# Substitutions in a nanobody against a GrpB-like nucleotidyltransferase

The target is a GrpB-like predicted nucleotidyltransferase (UPF0157 family) from Rhizobium esperanzae.

Target sequence: MDSVFRIVSHDCDEFRRERERLFIEVRNVTPVGLLLEVGSTAVPGLIGKEDIDFALIVPADQFVVARADLDKSFQRDGQQLSNFQYQGYVLPSKFDAAVQLTIRGSKFDTFQNFVSKMRRSPSLRRAYNKLKLEWDGKPMDEYRVAKRKFIEDVL

Starting nanobody, numbered sequentially along the chain: DVQLQESGGGSVQAGGSLTLSCTASGLYIRYYIMGWYRQAPGKERELIATITNGGSIKYKDSVQGRFIITRDNTGDNTKSTVTLQMNRLKPEDTAVYYCNTYRQRTGTQTWGQGTRVTVSS

Modelled complex:
């Protein structure tokens, strides 16, 4: 038996202020690259806004410097992929907050494209919300497969 | 890796109360959703309650108002203790209760060994 997926949303002022605080904290740590809020919190009208997600998109020649900057202040997320084109970091918070360092134009640089498509399409937003509602209370591992396929189909 | 320690099971008469406890230890435990499941004899395991590190709570309808989940993240963010206070217990609450943790970002899950609760009429 598997744990179940649950829709969680933080629509309170505390969650908003924490997202704002963390954005500034990351910007203070490294001056390089494009820092974006991504994920459900970056798209008005999506449900399930429980995690805080940032992408830091850098030119290839700035990856090592950005990684060195982030390493000074944040812990690498050992539960996520790590290679020479991608590094996830845990941002200290009461919420699960992360920044994903990626090289611009690499196969990992998909966050802005997904957010942009979701922002432009009411039908995609409705489909993503419907997916989450259909899986609420169902096995987490199966939800994650369905979510991955949805995201891949959008990109 | 997450380590779980459960306690608090036992026998009680209908109308009584019991409190279950689960201490989770792990480097990323502050990001995990914690919860309680139960499995009655011959039944499927079912979700009872979840609580996030930030305190967001969801209950199964059949226990709403009777069960109270709380979470304490004191100390160094590598430990969390979740408590399930079970009030006005009924014979149909008889089950093995399992603590569960999972991190939605990664899908990482850990299950406790289970603690037995018996409610006699």
């Amino acid at each position: 038996m598997d744990s179940v997926f649950r829709i969680v949303s933080h629509d309170c002022d505390e969650f908003r202020r924490e997202r704002e605080r963390l954005f500034i904290e990351v910007r203070n740590v490294t001056p390089v690259g494009l820092l974006l809020e991504v994920g459900s919190t970056a798209v008005p009208g999506l449900i399930g806004k429980e995690d805080i997600d940032f992408a830091l998109i850098v030119p290839a020649d700035q990856f090592v410097v950005a990684r060195a900057d982030l390493d000074k202040s944040f812990q690498r997320d050992g539960q996520q992929l790590s290679n020479f084109q991608y590094q996830g970091y845990v941002l200290p918070s009461k919420f699960d907050a992360a920044v994903q360092l990626t090289i611009r134009g690499s196969k990992f640089d998909t966050f802005q494209n997904f957010v942009s498509k979701m922002r432009r399409s009411p039908s995609l937003r409705r489909a993503y919300n419907k997916l989450k509602l259909e899986w609420d209370g169902k096995p987490m591992d199966e939800y994650r497969v369905a979510k991955r396929k949805f995201i891949e189909d959008v990109l | 890796d997450v380590q779980l320690q459960e306690s608090g099971g036992g026998s009680v008469q209908a109308g009584g109360s019991l409190t279950l406890s689960c201490t989770a230890s792990g480097l990323y435990i502050r990001y995990y959703i914690m919860g309680w499941y139960r499995q009655a004899p011959g039944k499927e395991r079912e979700l009872i309650a979840t609580i996030t590190n930030g305190g967001s709570i969801k209950y199964k309808d059949s226990v709403q108002g009777r069960f109270i989940i709380t979470r304490d993240n004191t100390g160094d963010n590598t430990k969390s203790t979740v408590t399930l206070q079970m009030n006005r217990l009924k014979p149909e609450d008889t089950a093995v209760y399992y603590c569960n943790t999972y991190r939605q970002r990664t899908g990482t899950q850990t299950w406790g060994q289970g603690t037995r609760v018996t409610v006699s009429s």

No experiment stands behind these structures or binding outcomes; all are predictions.

## Y102→L

Is predicted binding tighter, looser or the same with Y102→L? Tighter. This CDR3 tyrosine rests against target S3 and M140, and leucine keeps both partners. Elsewhere, binder T108 gains a hydrogen bond to target Q79, while binder Y28 loses contact with it.

The ring and hydroxyl seem unnecessary, and a smaller hydrophobic side chain may fit better beside the methionine. Y102→L is kept, and this design becomes the baseline, the best so far.

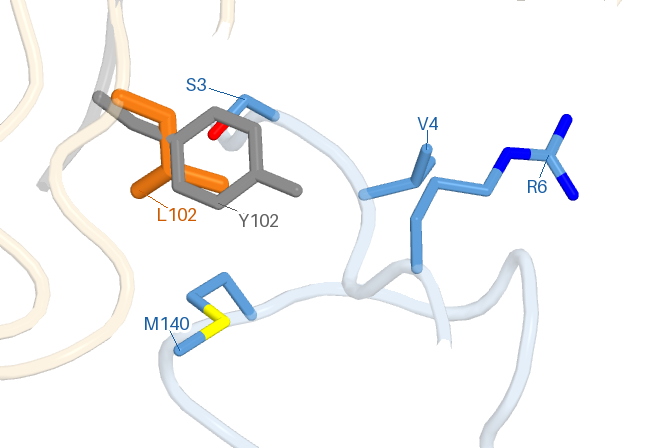
Y102→L beside target S3, V4, R6 and M140, with the old side chain gray, the new one orange and target residues blue. Throughout, dashed lines are the polar contacts of just the one model drawn; the text follows the consensus of the predictions, so the two can differ.

## Q109→L

Does Q109→L leave modelled binding increased, decreased or unchanged? Decreased. The CDR3 glutamine hydrogen-bonds to target D2 and S3, including the S3 backbone. Leucine touches the same residues, but its side chain cannot donate or accept a hydrogen bond. Binder Y37 also moves its hydrogen bond from the backbone of target V4 to that of D2.

This polar stretch of the target's N-terminus probably needs a polar partner. Q109 stays.

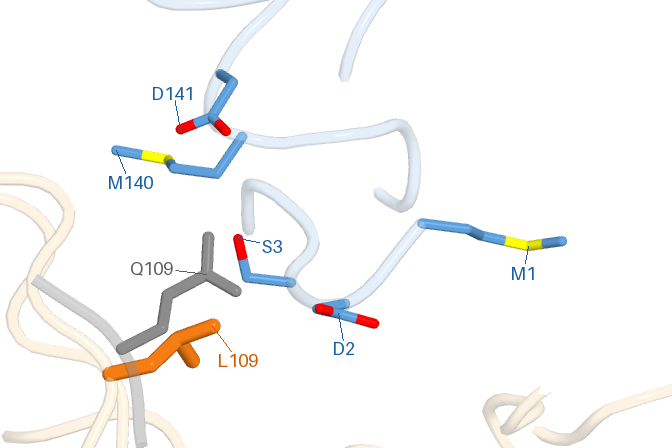
Q109→L with target M1, D2, S3, M140 and D141.

## Y31→Q + R103→H

How would you summarise the consequence of Y31→Q + R103→H? Greatly reduced binding is predicted. In the baseline, Y31 of CDR1 lies against target F95 and D96, while R103 of CDR3 forms salt bridges with target D77 and D96 and a hydrogen bond with Q79.

The variant cannot be placed reliably, so its contacts are unknown. Histidine is shorter than arginine and mostly uncharged, and glutamine lacks an aromatic surface. Either substitution could be responsible, and neither is kept.

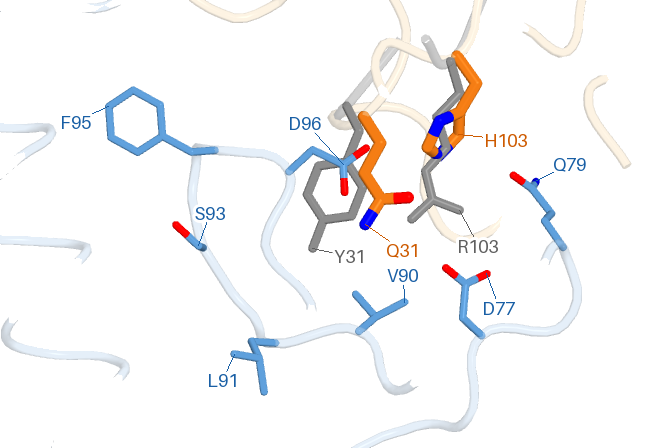
Y31→Q + R103→H laid onto the baseline pose, near target D77, Q79, F95 and D96.

## Y28→R + R103→E

What verdict would you give Y28→R + R103→E? Strongly unfavourable; computed binding falls a long way. Y28 in CDR1 normally leans on target V90, and arginine puts a charge beside that hydrophobic residue. Glutamate at binder position 103 reverses the charge facing target D77 and D96.

Repulsion from those aspartates is plausible, but no dependable arrangement of the complex emerges, and the effects of the substitutions cannot be separated. The baseline stands.

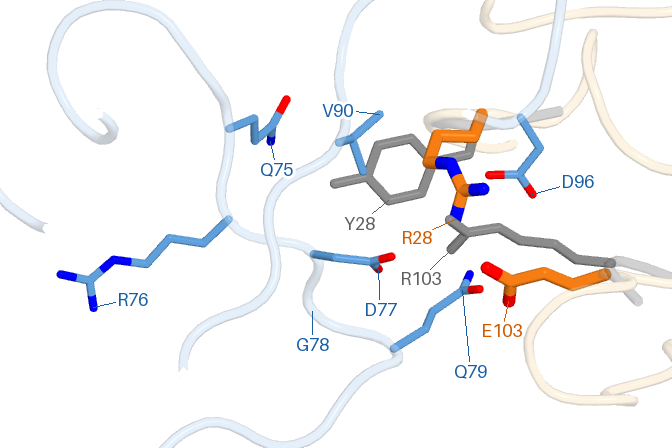
Y28→R + R103→E laid onto the baseline pose, near target D77, Q79, V90 and D96.

## T108→Y

Can T108→Y out-bind the baseline in the prediction? Yes, it can. Threonine at this CDR3 position touches target Q79 and hydrogen-bonds to it. Tyrosine keeps the contact and gives up the bond.

A broad ring may cover the glutamine better than a small threonine does, although the contacts alone do not explain the gain. Losing a hydrogen bond need not make a design worse. Y108 joins L102 in the baseline.

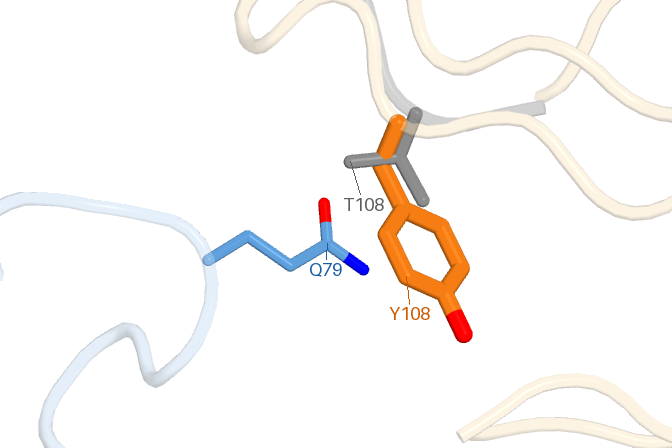
T108→Y beside target Q79.

## K58→E

Would K58→E strengthen the nanobody's modelled grip? No, it weakens it severely. This CDR2 lysine only grazes target R6, D136 and G137, yet with glutamate the nanobody has no trustworthy placement.

You might expect an acid to pair with target R6. Repulsion from D136 may matter more, but such light contacts hardly account for so large an effect. K58 is retained.

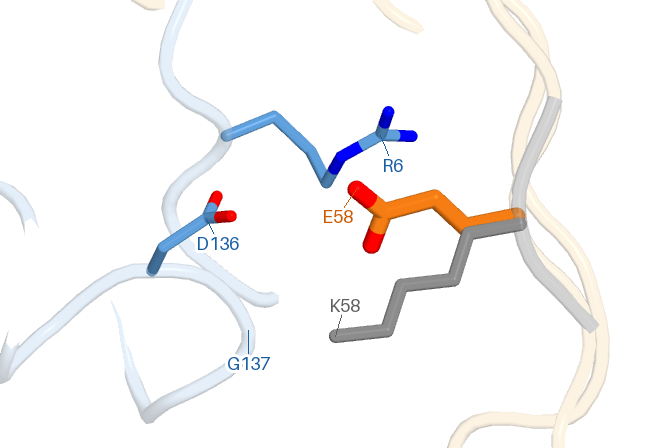
K58→E laid onto the baseline pose, with target R6, D136 and G137.

## L102→R

Tighter, looser or the same: what is predicted for L102→R? Much looser. Arginine at this CDR3 site still reaches target M140 but loses leucine's contact with S3. The losses spread, as binder I33, Y37 and L47 come away from target R6, M1 and V4, respectively.

A long, charged side chain seems to disturb how the target's N-terminal segment lies against the nanobody. Of tyrosine, leucine and arginine, the compact nonpolar residue fares best, and it stays.

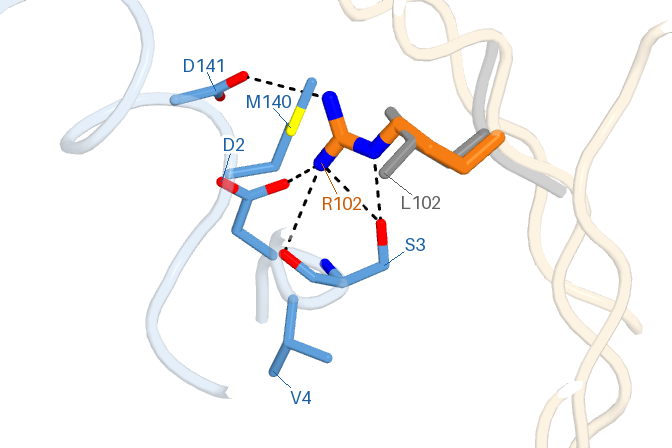
L102→R with target D2, S3, V4, M140 and D141.

## N53→D + S56→D

How would you classify the effect of N53→D + S56→D? Predicted binding is sharply decreased. Both positions are in CDR2, where N53 brushes target V8 and S56 hydrogen-bonds to target R6.

The variant's position on the target is too uncertain to read new contacts from. Added negative charge may be poorly tolerated in part of this loop, perhaps because target E50 is nearby, but this trial cannot say which aspartate matters. Both are dropped.

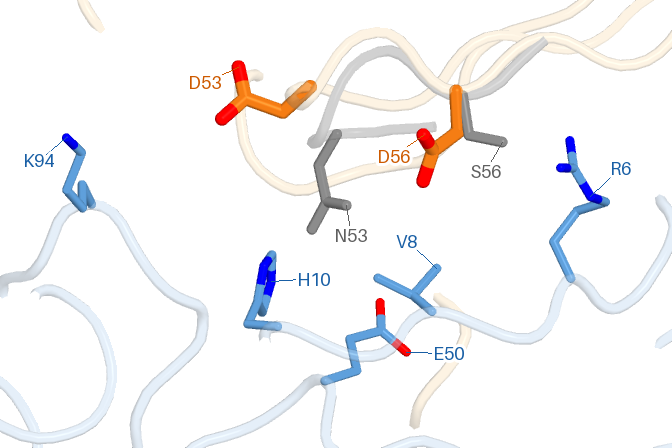
N53→D + S56→D laid onto the baseline pose, near target R6, V8, H10, E50 and K94.

## K58→Q

In brief, what does K58→Q do? It leaves computed binding essentially unaltered. Where lysine only skims the target, glutamine lies against target R6 and hydrogen-bonds to it. Other contacts are traded: binder Y31 gains target V90, for example, while binder I33 loses target R6.

Since a neutral residue is tolerated in this CDR2 position, the earlier glutamate result probably reflects the added negative charge more than the missing positive one. With no clear gain, the baseline keeps K58.

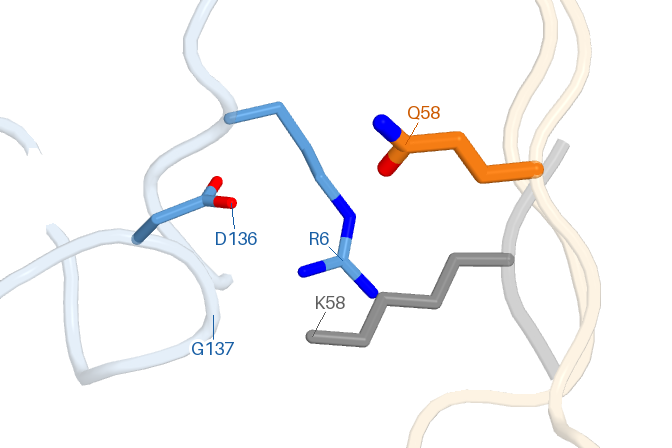
K58→Q with target R6, D136 and G137.

## Y28→F

What is your verdict on Y28→F? Neutral; predicted binding is about flat. Phenylalanine rests on target V90 just as the CDR1 tyrosine does. Among the adjustments elsewhere, the backbone of binder S56 gains a hydrogen bond to target R6, while binder K58 brings its like charge close to that arginine.

The ring appears sufficient for the valine contact, with the hydroxyl adding little. Y28 remains.

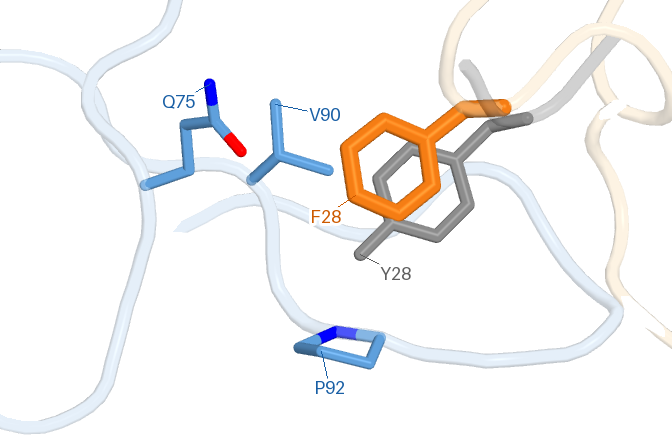
Y28→F with target Q75, V90 and P92.

## S56→D

Can S56→D be expected to out-bind the baseline? No, it roughly ties. The CDR2 serine's hydrogen bond to target R6 becomes a salt bridge. The cost of drawing charged groups out of water may offset their attraction.

Because S56→D is tolerated alone, the large loss with N53→D + S56→D points to N53→D or to the combination. The baseline keeps serine.

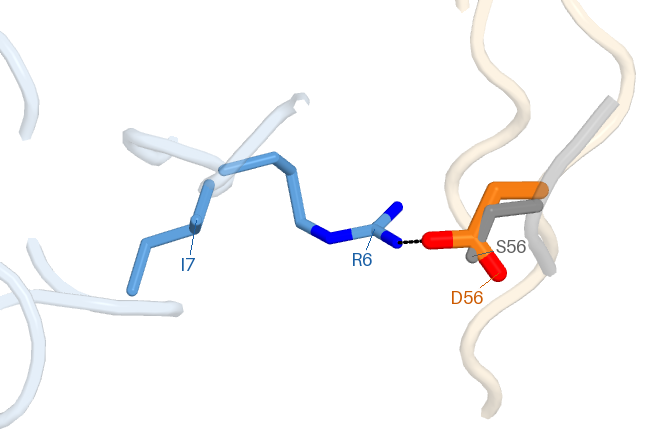
S56→D with target R6 and I7.

## Y31→I + G54→S

Would Y31→I + G54→S strengthen the predicted grip? Yes, it does. In CDR1, isoleucine preserves the packing against target F95 and D96 while shedding tyrosine's hydrogen bonds to the backbone of target S93 and F95. In CDR2, glycine has no steady partner, and serine just reaches target H10.

Elsewhere, binder Y37 gains contact with target V4, and the backbone of binder S56 bonds to target R6. Less promisingly, binder I33 loses R6, and binder R30 approaches the like charge of target K94. The nanobody may sit better overall, but neither substitution can claim the credit alone. Both enter the baseline.

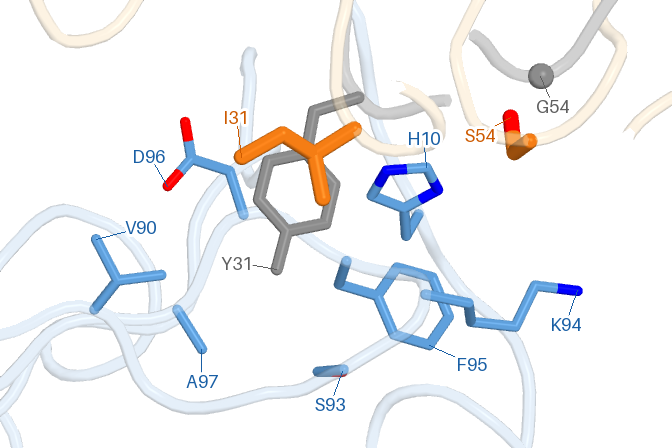
Y31→I + G54→S with target H10, S93, K94, F95 and D96.

## Y32→D

Does Y32→D make modelled binding tighter, looser or the same? Far looser. The CDR1 tyrosine hydrogen-bonds to target Q79. Aspartate loses that bond and sits near target E50, D51 and D96, all negatively charged like itself.

Neighbouring binder I31 also loses its hold on target F95 and D96, and new contacts elsewhere do not compensate. Repulsion from the acidic patch is a likely cause, together with the loss of tyrosine's reach. Y32 stays.

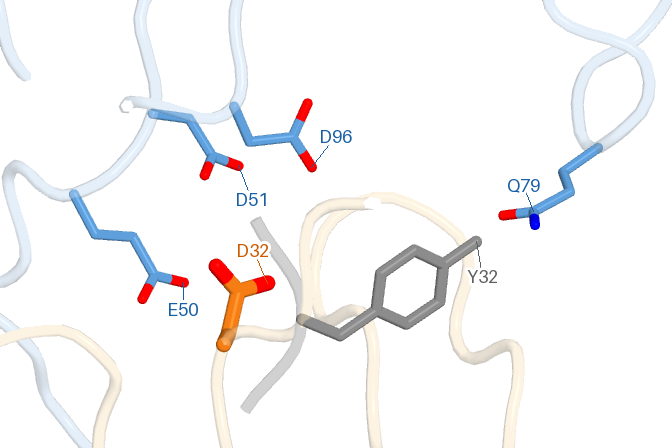
Y32→D with target E50, D51, Q79 and D96.

## L27→T + Q109→L

Is computed binding increased, decreased or unchanged by L27→T + Q109→L? Decreased. L27 in CDR1 touches target Q75, whereas the shorter threonine finds no lasting partner. In CDR3, L109 still touches target S3 but again forfeits the hydrogen bonds to D2 and S3.

Q109→L alone lowers predicted binding on an earlier baseline, so it probably contributes here. The share due to L27→T is unknown, and neither is carried forward.

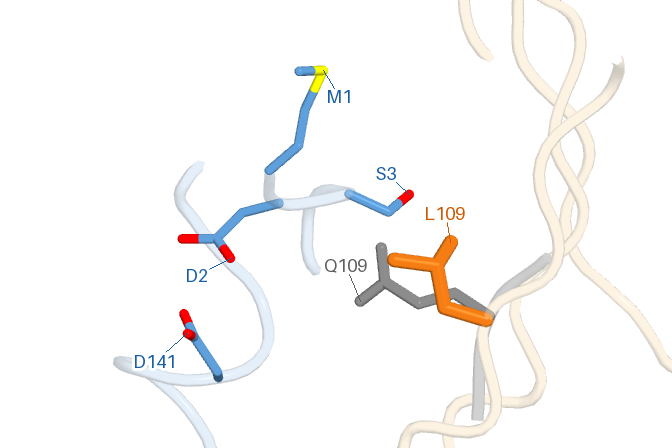
Q109→L with target M1, D2, S3 and D141.

## I31→H

How would you sum up I31→H? Predicted binding is greatly reduced. Histidine keeps this CDR1 position against target F95 and D96, and even restores the hydrogen bonds that tyrosine made to the S93 and F95 backbone.

However, the nanobody shifts on the target. Binder Y28 loses target P92 and binder Y37 loses target V4, although binder S54 gains a bond to target E50. The local contacts do not explain the drop, so the cost may lie in that wider movement. I31 is retained.

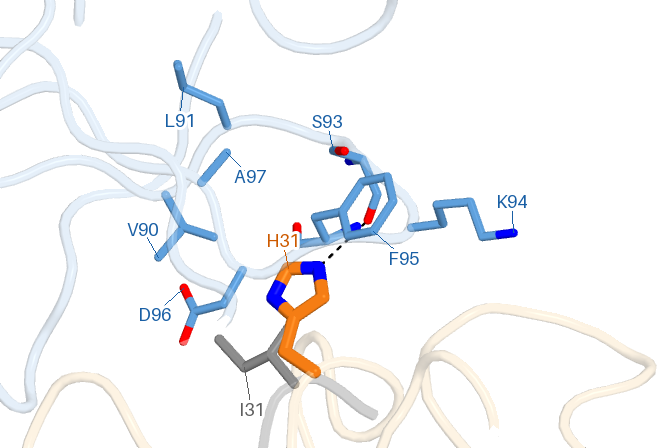
I31→H with target V90, S93, K94, F95 and D96.

## S56→G

What verdict does S56→G earn? Neutral; modelled binding hardly moves. Removing this CDR2 side chain removes its hydrogen bond to target R6, but the bond from the binder's backbone survives. Binder K58 also settles against R6, despite their like charges.

Aspartate and glycine each roughly match serine, suggesting that the side chain here contributes little. The baseline is unchanged.

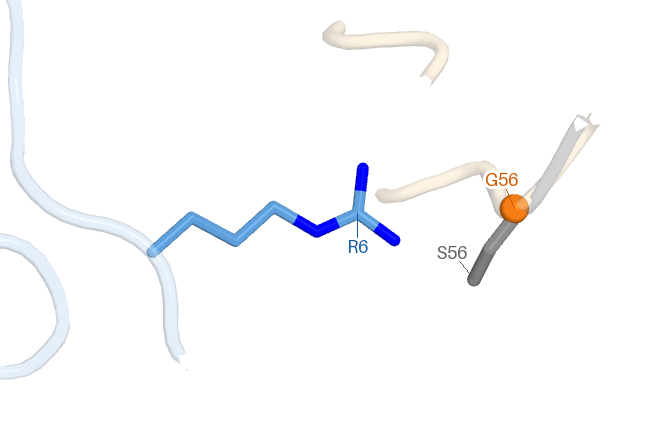
S56→G beside target R6.

## R103→L

Can R103→L beat the baseline's predicted binding? No, it falls far short. The CDR3 arginine forms salt bridges with target D77 and D96, lies against D96 and hydrogen-bonds to Q79. Leucine offers neither charge nor a side-chain hydrogen bond, and no reliable complex is obtained.

Here position 103 changes alone, so the loss can be assigned to it. Removing the arginine may likewise explain much of the trouble in the pairs containing histidine and glutamate. R103 stays.

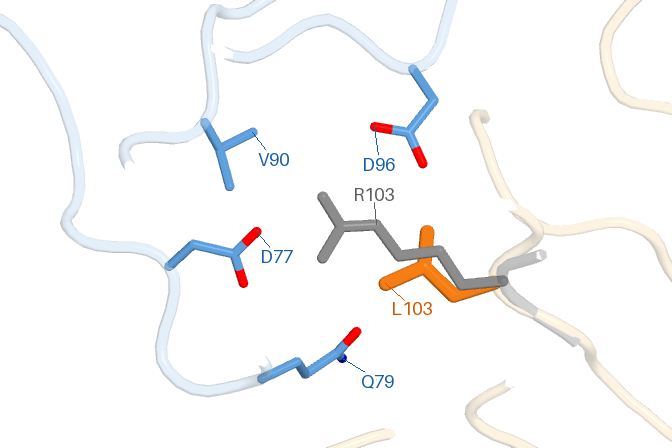
R103→L laid onto the baseline pose, with target D77, Q79, V90 and D96.

## N53→D + Q104→F

Would N53→D + Q104→F strengthen the computed grip? No, it weakens it greatly. N53 in CDR2 makes only glancing contact with target H10, K94, F95 and D96. Q104 in CDR3 nestles against target F5 and M140 while hydrogen-bonding to E50 and the R6 backbone.

Phenylalanine would add bulk and remove those bonds, but the variant has no dependable placement in which to check this. N53→D also appears in another pair that fares badly, so either substitution could be at fault. Neither is kept.

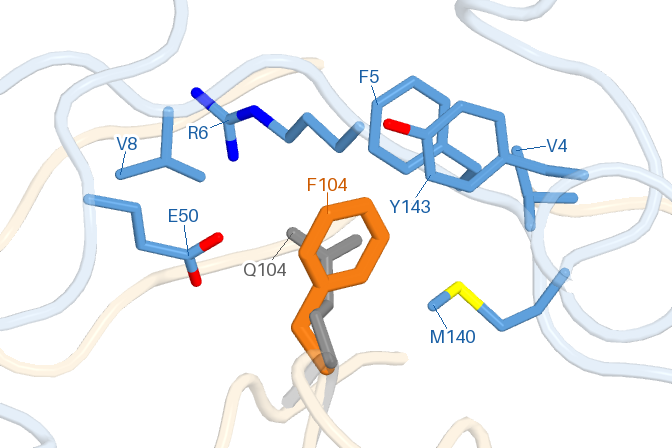
Q104→F laid onto the baseline pose, near target F5, R6, E50 and M140.

## Y31→I + G54→S + Y102→L + T108→Y

The best design overall carries these four substitutions. It is predicted to bind far better than the starting nanobody, and its interface is modelled with confidence.

Final sequence: DVQLQESGGGSVQAGGSLTLSCTASGLYIRIYIMGWYRQAPGKERELIATITNSGSIKYKDSVQGRFIITRDNTGDNTKSTVTLQMNRLKPEDTAVYYCNTLRQRTGYQTWGQGTRVTVSS

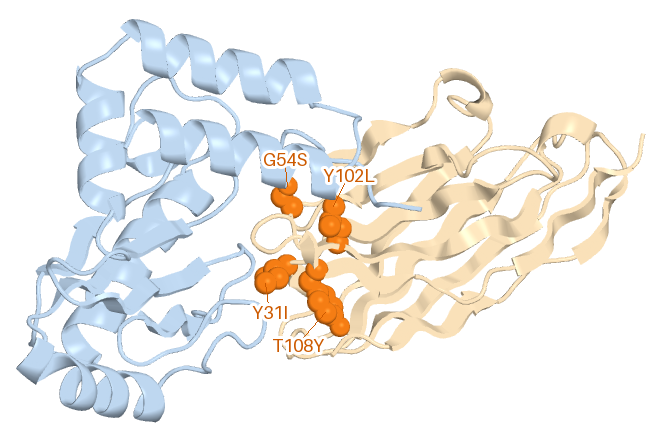
The whole final complex, with the target pale blue, the binder pale orange and the side chains of Y31→I + G54→S + Y102→L + T108→Y as orange spheres.

So what does this target want from a binder? The predictions favour positive charge in CDR3 facing its acidic patch. Binder R103 pairs with target D77 and D96, and binder R105, never varied here, pairs with target D51, D53 and D96. Around them, the favoured designs keep side chains that can hydrogen-bond: binder Y32 and T106 for target Q79, binder Q104 for target E50, and binder Q109 for target D2 and S3. Framework residues Y37, L47 and W111 help cradle the target's N-terminus.

For packing, the predictions favour leucine at binder position 102 against target S3 and M140, and tyrosine at 108 against target Q79. Isoleucine at 31 suits target F95 and D96, at least together with serine at binder position 54. Either tyrosine or phenylalanine serves at 28, and position 56 is tolerant.

They argue against replacing binder R103, and against aspartate at 32, glutamate at 58, arginine at 102, histidine at 31 or leucine at 109. Aspartate at 53 is suspect, though never tried alone. Throughout, a new hydrogen bond or salt bridge is no guarantee of better predicted binding, so judge each substitution by what happens across the whole interface.